Target, a DNA alkylation repair enzyme from Bacteroidota (possibly one domain of it): MNDVHETIKEIKAKFRLYMNGVISQSMRDKGMGYKLNFGIEYPRIKEIAAGYQPDHELAQALWKEDIRECKIMAGLLQPADTFYREIAEIWIEDMRYPELAEYTVMNLFQRLPYASEVVFCWMADEREYFQLCGFLLMARLLMQGMVLNERSEEEFLDQALTAVEGDTSFVQRAAATALQKYGQQSRQNMRKLSKPLIMLSKSARAEAHALAAEIKNAIEYSM
Starting binder, an 87-residue minibinder: MTEEELEAYIARGISPQETREEAVEELARLRRGRREYYQLVVDAVDAGASREEIERLRAIYQLYYALLHDGDSGPRLRRLFRRVVRR

Structure prediction before any mutation:
Amino acid sequence: MNDVHETIKEIKAKFRLYMNGVISQSMRDKGMGYKLNFGIEYPRIKEIAAGYQPDHELAQALWKEDIRECKIMAGLLQPADTFYREIAEIWIEDMRYPELAEYTVMNLFQRLPYASEVVFCWMADEREYFQLCGFLLMARLLMQGMVLNERSEEEFLDQALTAVEGDTSFVQRAAATALQKYGQQSRQNMRKLSKPLIMLSKSARAEAHALAAEIKNAIEYSM
Amino acid sequence: MTEEELEAYIARGISPQETREEAVEELARLRRGRREYYQLVVDAVDAGASREEIERLRAIYQLYYALLHDGDSGPRLRRLFRRVVRR
């Protein structure tokens, strides 16, 4: 619509005002291949987004842009109640960099009314960006106080402990983050991780061994 | 469009091009198609269209996306593109 198109022009003009060419070039040099990247820090993007009302049509139009800051803004402005699972999964399929998954889970996915349902499907998906979003989402839901029943707890621990020994670093780290939040939720959960973490610390895979120590330290520090 | 983006696209060998201008036009066409089919998927989902119709539109969207961003299998993607999308 014309109003949405004009709003996006206005938003892009604000991005140009706050553009940081040095940061933008650094991101491109490290492999971030959006059509455009303004190098704007997240707190500024959030401040700009606060000037607009959440709006489904606007958020969808922002996501269509191959522009880093537009995709982050789309997650900030998309109402949770009009964001159907089919579109959420297309967004995950579109993700090429872990940064976008982190922001999108933080800003939108954790607010979805169906989040607790899809999180298990996503953690178990063979595609690495689905696993990334799934473990990040699980971490967020656990921070919100979600309680896992016995069956769901067994499934989560199996998926997360397996993923820590996987081949994709950003999935391994996200699974570790979810395990940290699980253990931080209660002393009972912390104790349930004792034997699994000992088993991980015996892993022949160096990254899994290091992550086991990080999980243990994070839980103990917060308790 | 940056020179680097154009050269990366040409190197993937998705479609024969005789000039750099032809490659620029084709890349622009792919970018427009991606945006248009994303919107068609959103509109279909919002309207409650059949699962079959949403899956059809999503598959076309994913093909445009792969042609633009997937570094894999250029000739195979080109054959699939010709089969499912008119010029």
């Amino acid at each position: 619509m014309n109003d949405v198109h004009e709003t996006i022009k206005e938003i892009k003009a604000k991005f140009r005002l706050y553009m940081n060419g040095v940061i933008s070039q650094s991101m491109r040099d490290k492999g971030m291949g959006y059509k455009l990247n303004f190098g704007i820090e997240y707190p500024r993007i959030k401040e700009i987004a606060a000037g607009y009302q959440p709006d489904h049509e606007l958020a969808q139009a922002l996501w269509k842009e191959d522009i880093r800051e537009c995709k982050i803004m789309a997650g900030l402005l998309q109402p949770a109640d009009t964001f159907y699972r089919e579109i959420a999964e297309i967004w995950i399929e579109d993700m090429r960099y872990p940064e976008l998954a982190e922001y999108t889970v933080m800003n939108l996915f954790q607010r979805l009314p169906y989040a607790s349902e899809v999180v298990f499907c996503w953690m178990a998906d063979e595609r690495e960006y689905f696993q990334l979003c799934g473990f990040l989402l699980m971490a967020r839901l656990l921070m919100q106080g979600m309680v896992l029943n016995e069956r769901s707890e067994e499934e989560f621990l199996d998926q997360a402990l397996t993923a820590v020994e996987g081949d994709t670093s950003f999935v391994q780290r996200a699974a570790a983050t979810a395990l940290q939040k699980y253990g931080q939720q209660s002393r009972q959960n912390m104790r349930k991780l004792s034997k699994p973490l000992i088993m991980l610390s015996k892993s022949a895979r160096a990254e899994a061994h290091a992550l086991a120590a990080e999980i243990k330290n994070a839980i103990e520090y917060s308790m | 469009m940056t020179e680097e983006e154009l050269e990366a696209y040409i190197a993937r060998g998705i479609s024969p091009q005789e000039t750099r201008e032809e490659a620029v036009e084709e890349l622009a066409r792919l970018r427009r198609g991606r945006r248009e089919y994303y919107q068609l998927v959103v509109d279909a989902v919002d309207a409650g269209a059949s699962r079959e119709e949403i899956e059809r539109l999503r598959a076309i969207y994913q093909l445009y996306y792969a042609l633009l961003h997937d570094g894999d299998s250029g000739p195979r993607l080109r054959r699939l593109f010709r089969r499912v999308v008119r010029r």

Nothing here was tested at the bench: the structures, and every gain or loss in binding, are a model's predictions.

The site on the target is mostly helical. Target Trp63, Ile87, Ile90 and Trp91 offer greasy and aromatic surface, while Glu65, Glu86, Glu93 and Asp94 bring negative charge, and Lys35, Lys64 and Arg96 bring positive charge. The binder met it with its second and third helices. On helix 2, Tyr38 lay against target Trp63, Lys64, Ile90 and Trp91 and hydrogen-bonded to Gln60 and Trp91. Around it, Arg35 paired with target Glu65, Gln39 bonded to Lys64, and Val41, Val42 and Val45 filled in beside Ile90, Gln60, and Tyr84 with Ile87. On helix 3, Arg58 and Tyr61 both touched Ile90 and reached Glu93 and Asp94 respectively. This design was the first baseline. Each step below made its mutations together, on the baseline of the moment.

## Step 1: positions 41, 62, 65 and 69

Note on valine 41 to alanine, glutamine 62 to leucine, tyrosine 65 to arginine and histidine 69 to alanine: binding was predicted to stay put, and the baseline was kept. Val41 had rested on target Ile90, Gln62 had bonded to Glu93, and His69 had touched Arg96; their replacements did little or nothing. Tyr65 had bonded to Arg96 and the backbone of Asp94. Arg65 instead formed a salt bridge with Asp94, an opposite charge, which may have offset the losses.

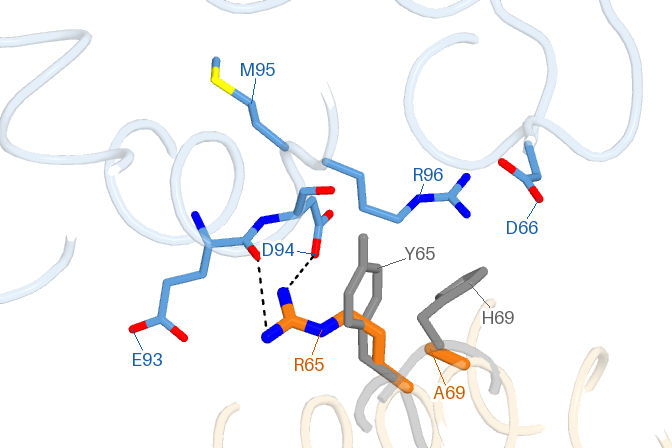
Tyrosine 65 to arginine and histidine 69 to alanine, old side chains gray and new ones orange, with target Asp66, Glu93, Asp94, Met95 and Arg96 in blue. Dashes in these pictures mark polar contacts in a single prediction; a bond that most other predictions lack is treated as absent in the text.

## Step 2: positions 31, 46 and 62

Here arginine 31 to glutamate, aspartate 46 to glutamate and glutamine 62 to tyrosine were examined. Binding to the target was predicted to be unaffected by them, so the baseline stood. Arg31 had sat near target Lys35, a like charge; Glu31 made only slight contact with Lys64. Glu46 kept the hydrogen bond to target His56, as its matching acid group would suggest, and moved against Tyr84. Tyr62 lost the bond to Glu93 and found no stable partner.

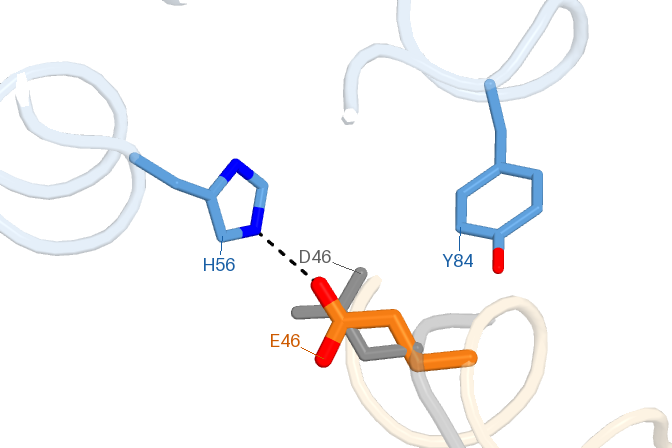
Aspartate 46 to glutamate, with target His56 and Tyr84.

## Step 3: positions 34, 62 and 69

Judged against the baseline, arginine 34 to glutamate, glutamine 62 to lysine and histidine 69 to aspartate conferred much weaker predicted binding, and were dropped. Arg34 had hydrogen-bonded to the backbone of target Lys64, Gln62 to Glu93, and His69 to Arg96. The model could not place the variant with confidence, so its new contacts are unknown. Losing Arg34's bond is probably not the whole story, since step 1 lost it too at no predicted cost.

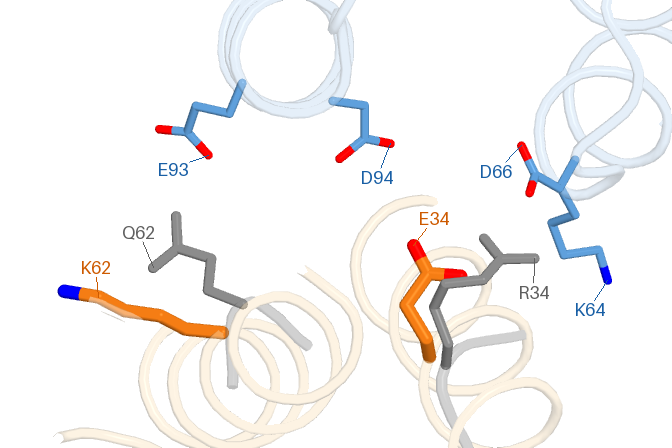
Arginine 34 to glutamate and glutamine 62 to lysine, laid onto the baseline pose, with target Lys64, Asp66, Glu93 and Asp94.

## Step 4: positions 35, 39, 41 and 45

The variant with arginine 35 to glutamate, glutamine 39 to glutamate, valine 41 to phenylalanine and valine 45 to tryptophan was predicted to show far weaker binding than the baseline, which was retained. Arg35 had paired with target Glu65, Gln39 with Lys64, while Val41 met Ile90 and Val45 met Tyr84 and Ile87. No reliable placement emerged. One likely contributor is Glu35, which would have set a negative charge against Glu65, but the two much bulkier side chains may have mattered as well.

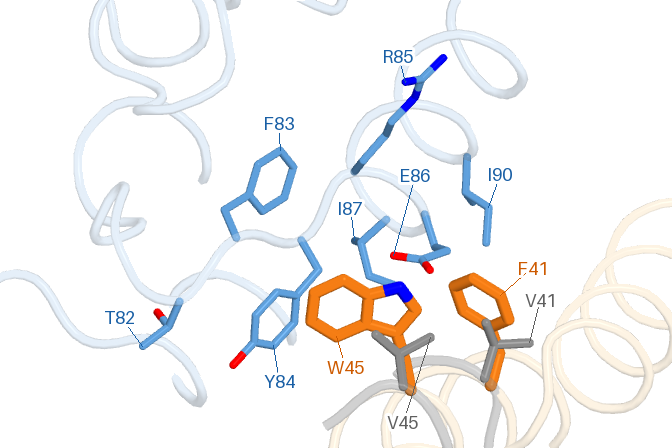
Valine 45 to tryptophan and valine 41 to phenylalanine, laid onto the baseline pose, with target Thr82, Phe83, Tyr84, Arg85, Glu86, Ile87 and Ile90.

## Step 5: positions 38, 45, 61 and 69

Tyrosine 38 to glutamine, valine 45 to asparagine, tyrosine 61 to lysine and histidine 69 to serine were, as a set, a large predicted loss for binding. The baseline did not change. Tyr38 had covered target Trp63, Ile90 and Trp91, and Tyr61 had touched Ile90 while bonding to Asp94. With the pose uncertain, the blame cannot be divided, but the set removed two aromatic rings and a greasy valine from a largely greasy surface, which probably hurt.

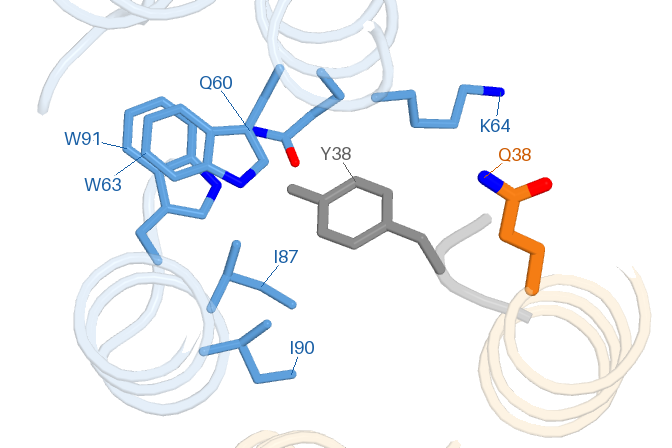
Tyrosine 38 to glutamine, laid onto the baseline pose, with target Gln60, Trp63, Lys64, Ile87, Ile90 and Trp91.

## Step 6: positions 14, 38 and 67

Note on isoleucine 14 to threonine, tyrosine 38 to arginine and leucine 67 to serine: binding was predicted to go down, plainly though not drastically, and the baseline held. Positions 14 and 67 had no stable target contact before or after. Here the model did give a pose, but a different one. Arg38 lay on target Ile90 and formed salt bridges with Glu93 and Asp94, yet lost Tyr38's contacts with Gln60, Trp63, Lys64 and Trp91. The new charge pairs apparently did not make up for the ring.

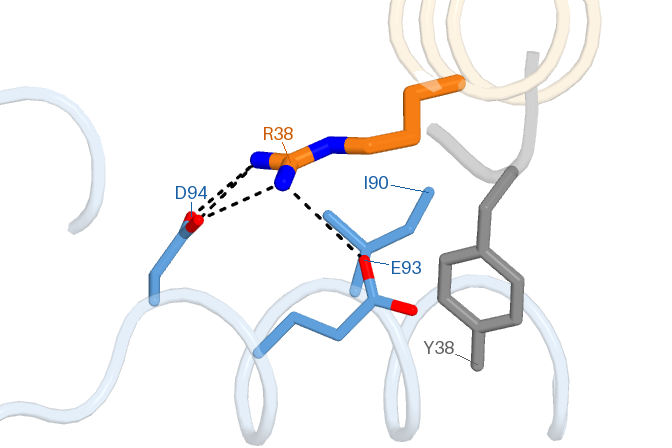
Tyrosine 38 to arginine, with the old binder laid onto the new pose, and target Ile90, Glu93 and Asp94.

## Step 7: positions 31, 38 and 65

Here arginine 31 to valine, tyrosine 38 to arginine and tyrosine 65 to isoleucine were examined. Binding to the target was predicted to be greatly diminished by them, and they were not carried forward. Arg31 had been near the like-charged target Lys35, so its loss alone looks an unlikely cause. Tyr38 again gave up its aromatic contacts, and Ile65 could no longer hydrogen-bond to Arg96 or the Asp94 backbone through its side chain. No trustworthy pose shows which mattered more.

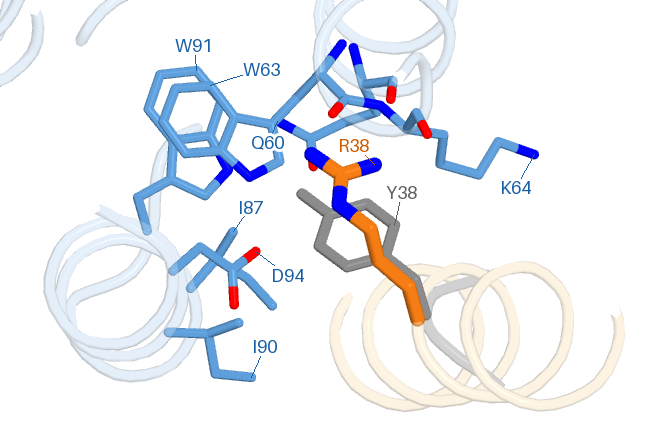
Tyrosine 38 to arginine, laid onto the baseline pose, with target Gln60, Trp63, Lys64, Ile87, Ile90, Trp91 and Asp94.

## Step 8: positions 35, 39, 41 and 58

Judged against the baseline, arginine 35 to lysine, glutamine 39 to alanine, valine 41 to lysine and arginine 58 to methionine conferred far weaker predicted binding; the baseline remained. Arg58 had rested on target Ile90 and formed a salt bridge with Glu93, which uncharged methionine cannot do. Ala39 likewise could not keep Gln39's side-chain bond to Lys64. Lys35 kept its positive charge for Glu65, so it seems the least suspect, though the model settled on no clear pose.

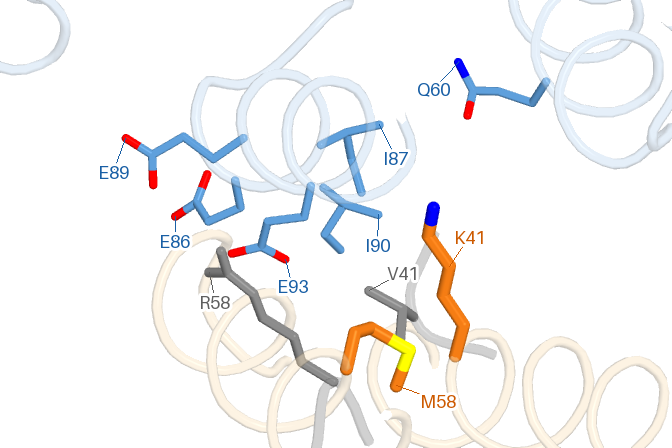
Arginine 58 to methionine and valine 41 to lysine, laid onto the baseline pose, with target Gln60, Glu86, Ile87, Glu89, Ile90 and Glu93.

## Step 9: positions 38, 39, 42 and 46

The variant with tyrosine 38 to lysine, glutamine 39 to asparagine, valine 42 to serine and aspartate 46 to glutamate was expected to show much weaker binding than the baseline, which stayed in place. Glu46 had been tolerated in step 2, so suspicion falls on the others. Lys38 has no ring to set against target Trp63 and Trp91, Asn39 is shorter than the glutamine that reached Lys64, and Ser42 is less greasy than the valine beside Gln60. The pose was too uncertain to separate them.

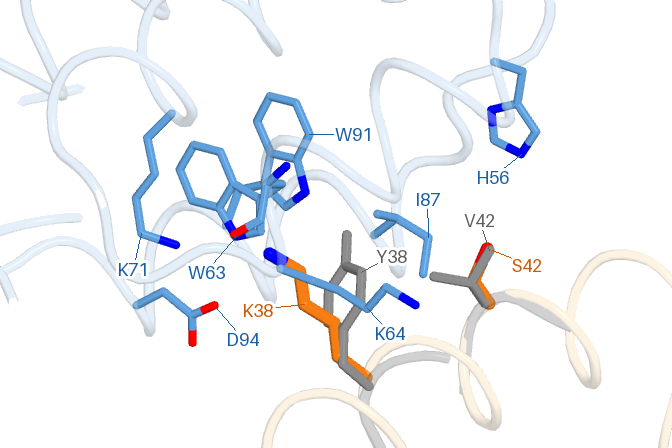
Tyrosine 38 to lysine and valine 42 to serine, laid onto the baseline pose, with target His56, Trp63, Lys64, Lys71, Ile87, Trp91 and Asp94.

## Step 10: positions 32, 62 and 65

Arginine 32 to lysine, glutamine 62 to arginine and tyrosine 65 to aspartate were together a predicted gain for binding, and this variant became the new baseline. Position 32 had no stable target contact in either design. Gln62's hydrogen bond to target Glu93 gave way to a salt bridge from Arg62, which also lay against that residue. Asp65 formed a salt bridge with Arg96, though close to the like-charged Asp94. Arg34's bond to the Lys64 backbone and His69's contacts with Arg96 were lost. The new opposite-charge pairs probably outweighed this.

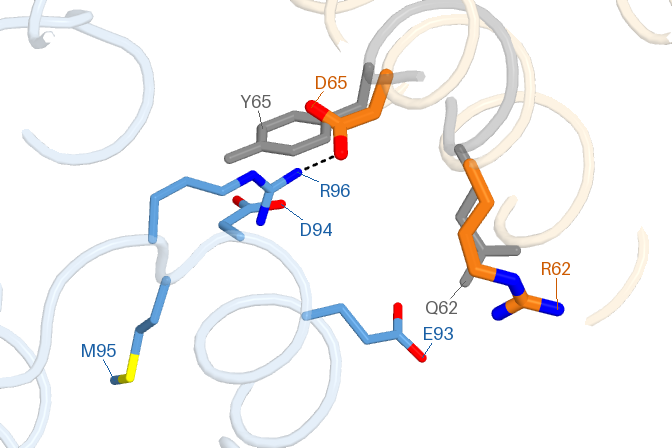
Tyrosine 65 to aspartate and glutamine 62 to arginine, with target Glu93, Asp94, Met95 and Arg96.

## Step 11: positions 5, 34, 35 and 65

Note on glutamate 5 to lysine, arginine 34 to proline, arginine 35 to phenylalanine and aspartate 65 to leucine: binding was predicted to go down sharply, so the step 10 design remained the baseline. Glu5 and Arg34 had made only slight contact, with target Lys35 and Asp66. Arg35 and Asp65 had held salt bridges with Glu65 and Arg96, which neither replacement could form. Proline also tends to disrupt a helix, so Pro34 may have disturbed helix 2 itself. No dependable pose was available to check.

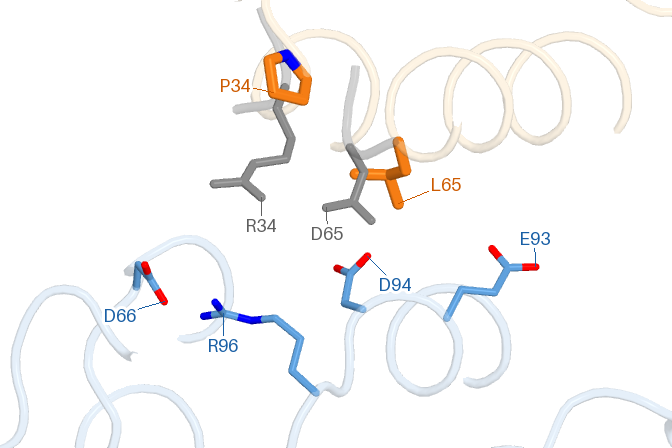
Aspartate 65 to leucine and arginine 34 to proline, with target Asp66, Glu93, Asp94 and Arg96.

## Step 12: positions 42, 58 and 69

Here valine 42 to threonine, arginine 58 to methionine and histidine 69 to tyrosine were examined. Binding to the target was predicted to be strongly diminished by them, and the baseline was unchanged. His69 by now made only slight contact with target Arg96. Met58 again removed the positive charge facing Glu93, as in step 8, and that may be part of the cause. Thr42 replaced a greasy side chain beside Gln60 with a more polar one. The model gave no firm pose to weigh them.

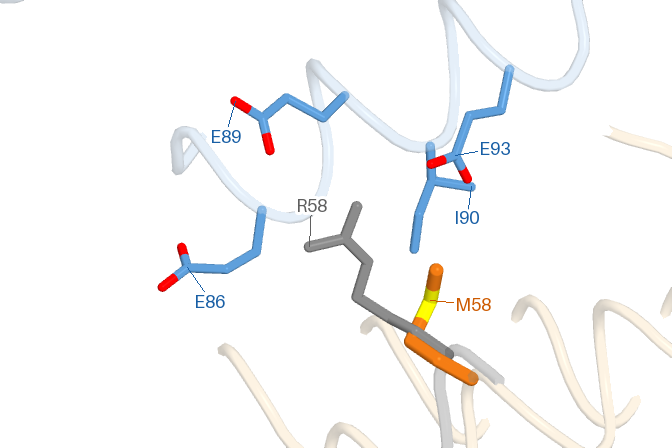
Arginine 58 to methionine, laid onto the baseline pose, with target Glu86, Glu89, Ile90 and Glu93.

## Step 13: positions 35, 38 and 39

Judged against the baseline, arginine 35 to leucine, tyrosine 38 to valine and glutamine 39 to tyrosine conferred far weaker predicted binding, and the baseline was kept. Val38 is greasy but small, with neither the ring nor the hydroxyl that had served Tyr38 at target Gln60, Trp63 and Trp91. Leu35 dropped the charge paired with Glu65, and Tyr39 replaced the glutamine bonded to Lys64. Greasiness alone was probably no substitute for Tyr38, though the three changes cannot be separated.

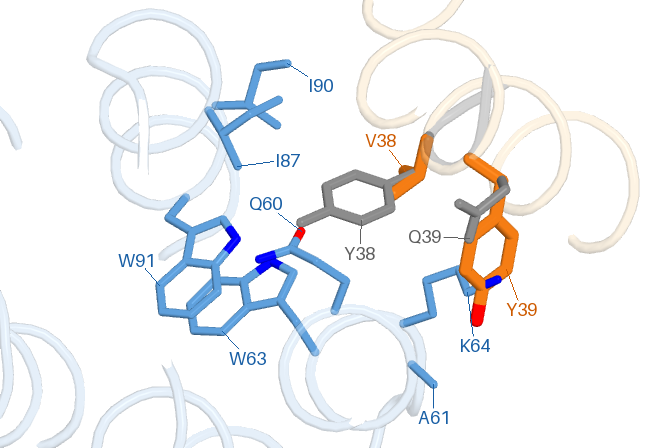
Tyrosine 38 to valine and glutamine 39 to tyrosine, laid onto the baseline pose, with target Gln60, Ala61, Trp63, Lys64, Ile87, Ile90 and Trp91.

## Step 14: positions 54, 61 and 84

The variant with isoleucine 54 to valine, tyrosine 61 to arginine and valine 84 to isoleucine was predicted to show far weaker binding than the baseline, which again stood. Ile54 had only grazed target Glu86, and Val84 had no stable contact; both changes were small and stayed greasy. That leaves Arg61 as the likelier cause. Its charge could suit Asp94, but it lacks the ring that Tyr61 had laid on Ile90 and Asp94. The pose was unclear, so this remains an inference.

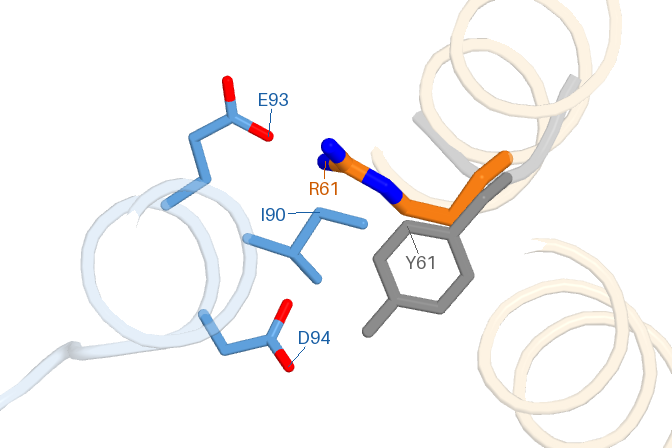
Tyrosine 61 to arginine, laid onto the baseline pose, with target Ile90, Glu93 and Asp94.

## Step 15: positions 4, 5, 35 and 58

Glutamate 4 to glycine, glutamate 5 to asparagine, arginine 35 to lysine and arginine 58 to lysine were together a predicted gain for binding, and the variant became the baseline. Binder Lys35 kept the salt bridge with target Glu65 and also lay along Lys64. Lys58 stayed on Ile90 but lost the salt bridge with Glu93. Position 4 touched nothing before or after, and Asn5 lost a faint contact with target Lys35, against which Arg31 now rested. These modest shifts do not fully explain the gain.

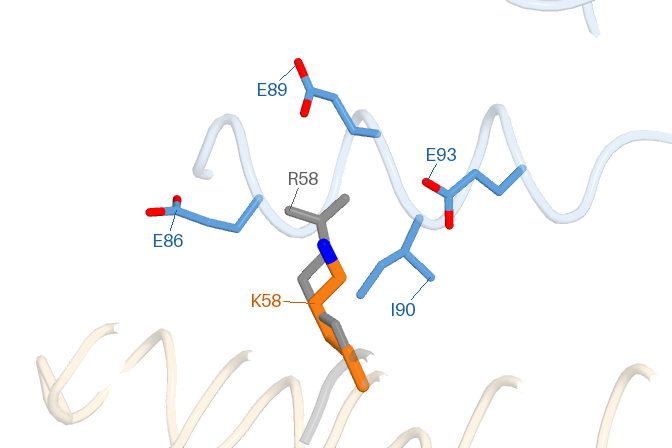
Arginine 58 to lysine, with target Glu86, Glu89, Ile90 and Glu93.

## The final design

The step 15 design was the best overall, with predicted binding far stronger than the start. It joined the mutations of steps 10 and 15.

Final binder: MTEGNLEAYIARGISPQETREEAVEELARLRKGRKEYYQLVVDAVDAGASREEIERLKAIYRLYDALLHDGDSGPRLRRLFRRVVRR

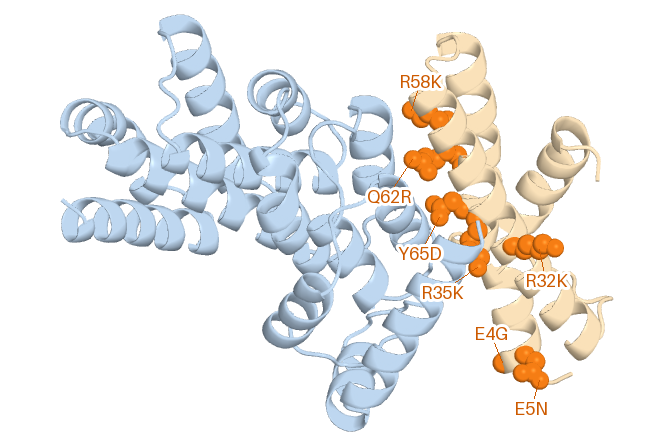
The whole final complex, target pale blue and binder pale orange, with the side chains that differ from the start as orange spheres.

## What this target wants from a binder

The predictions favor keeping tyrosine at 38, among target Gln60, Trp63, Lys64, Ile90 and Trp91. Glutamine, arginine, lysine and valine there all came with predicted losses, though never alone. Tyrosine also looks best at 61, against Ile90 and Asp94; lysine and arginine both appeared in variants predicted to be much weaker.

Around these, position 35 seems to want a positive charge for target Glu65. Lysine served in the final design, though it also sat in one poor variant, while glutamate, phenylalanine and leucine accompanied large predicted losses. Position 58 seems to want a long, positive side chain over Ile90: arginine and lysine both worked in the model, and methionine twice accompanied a large loss. Arginine at 62 suits Glu93, and aspartate at 65 can pair with Arg96, though arginine at 65 was also tolerated.

Glutamine at 39 and valines at 42 and 45 are safest left alone, since every variant that changed them fell sharply in the predictions, always in company. Position 41 has more room, as alanine was tolerated there. Aspartate at 46 bonds to His56, and glutamate could do the same. What to avoid is trading the central rings for charge, placing a negative charge at 35 against Glu65, and putting proline within helix 2.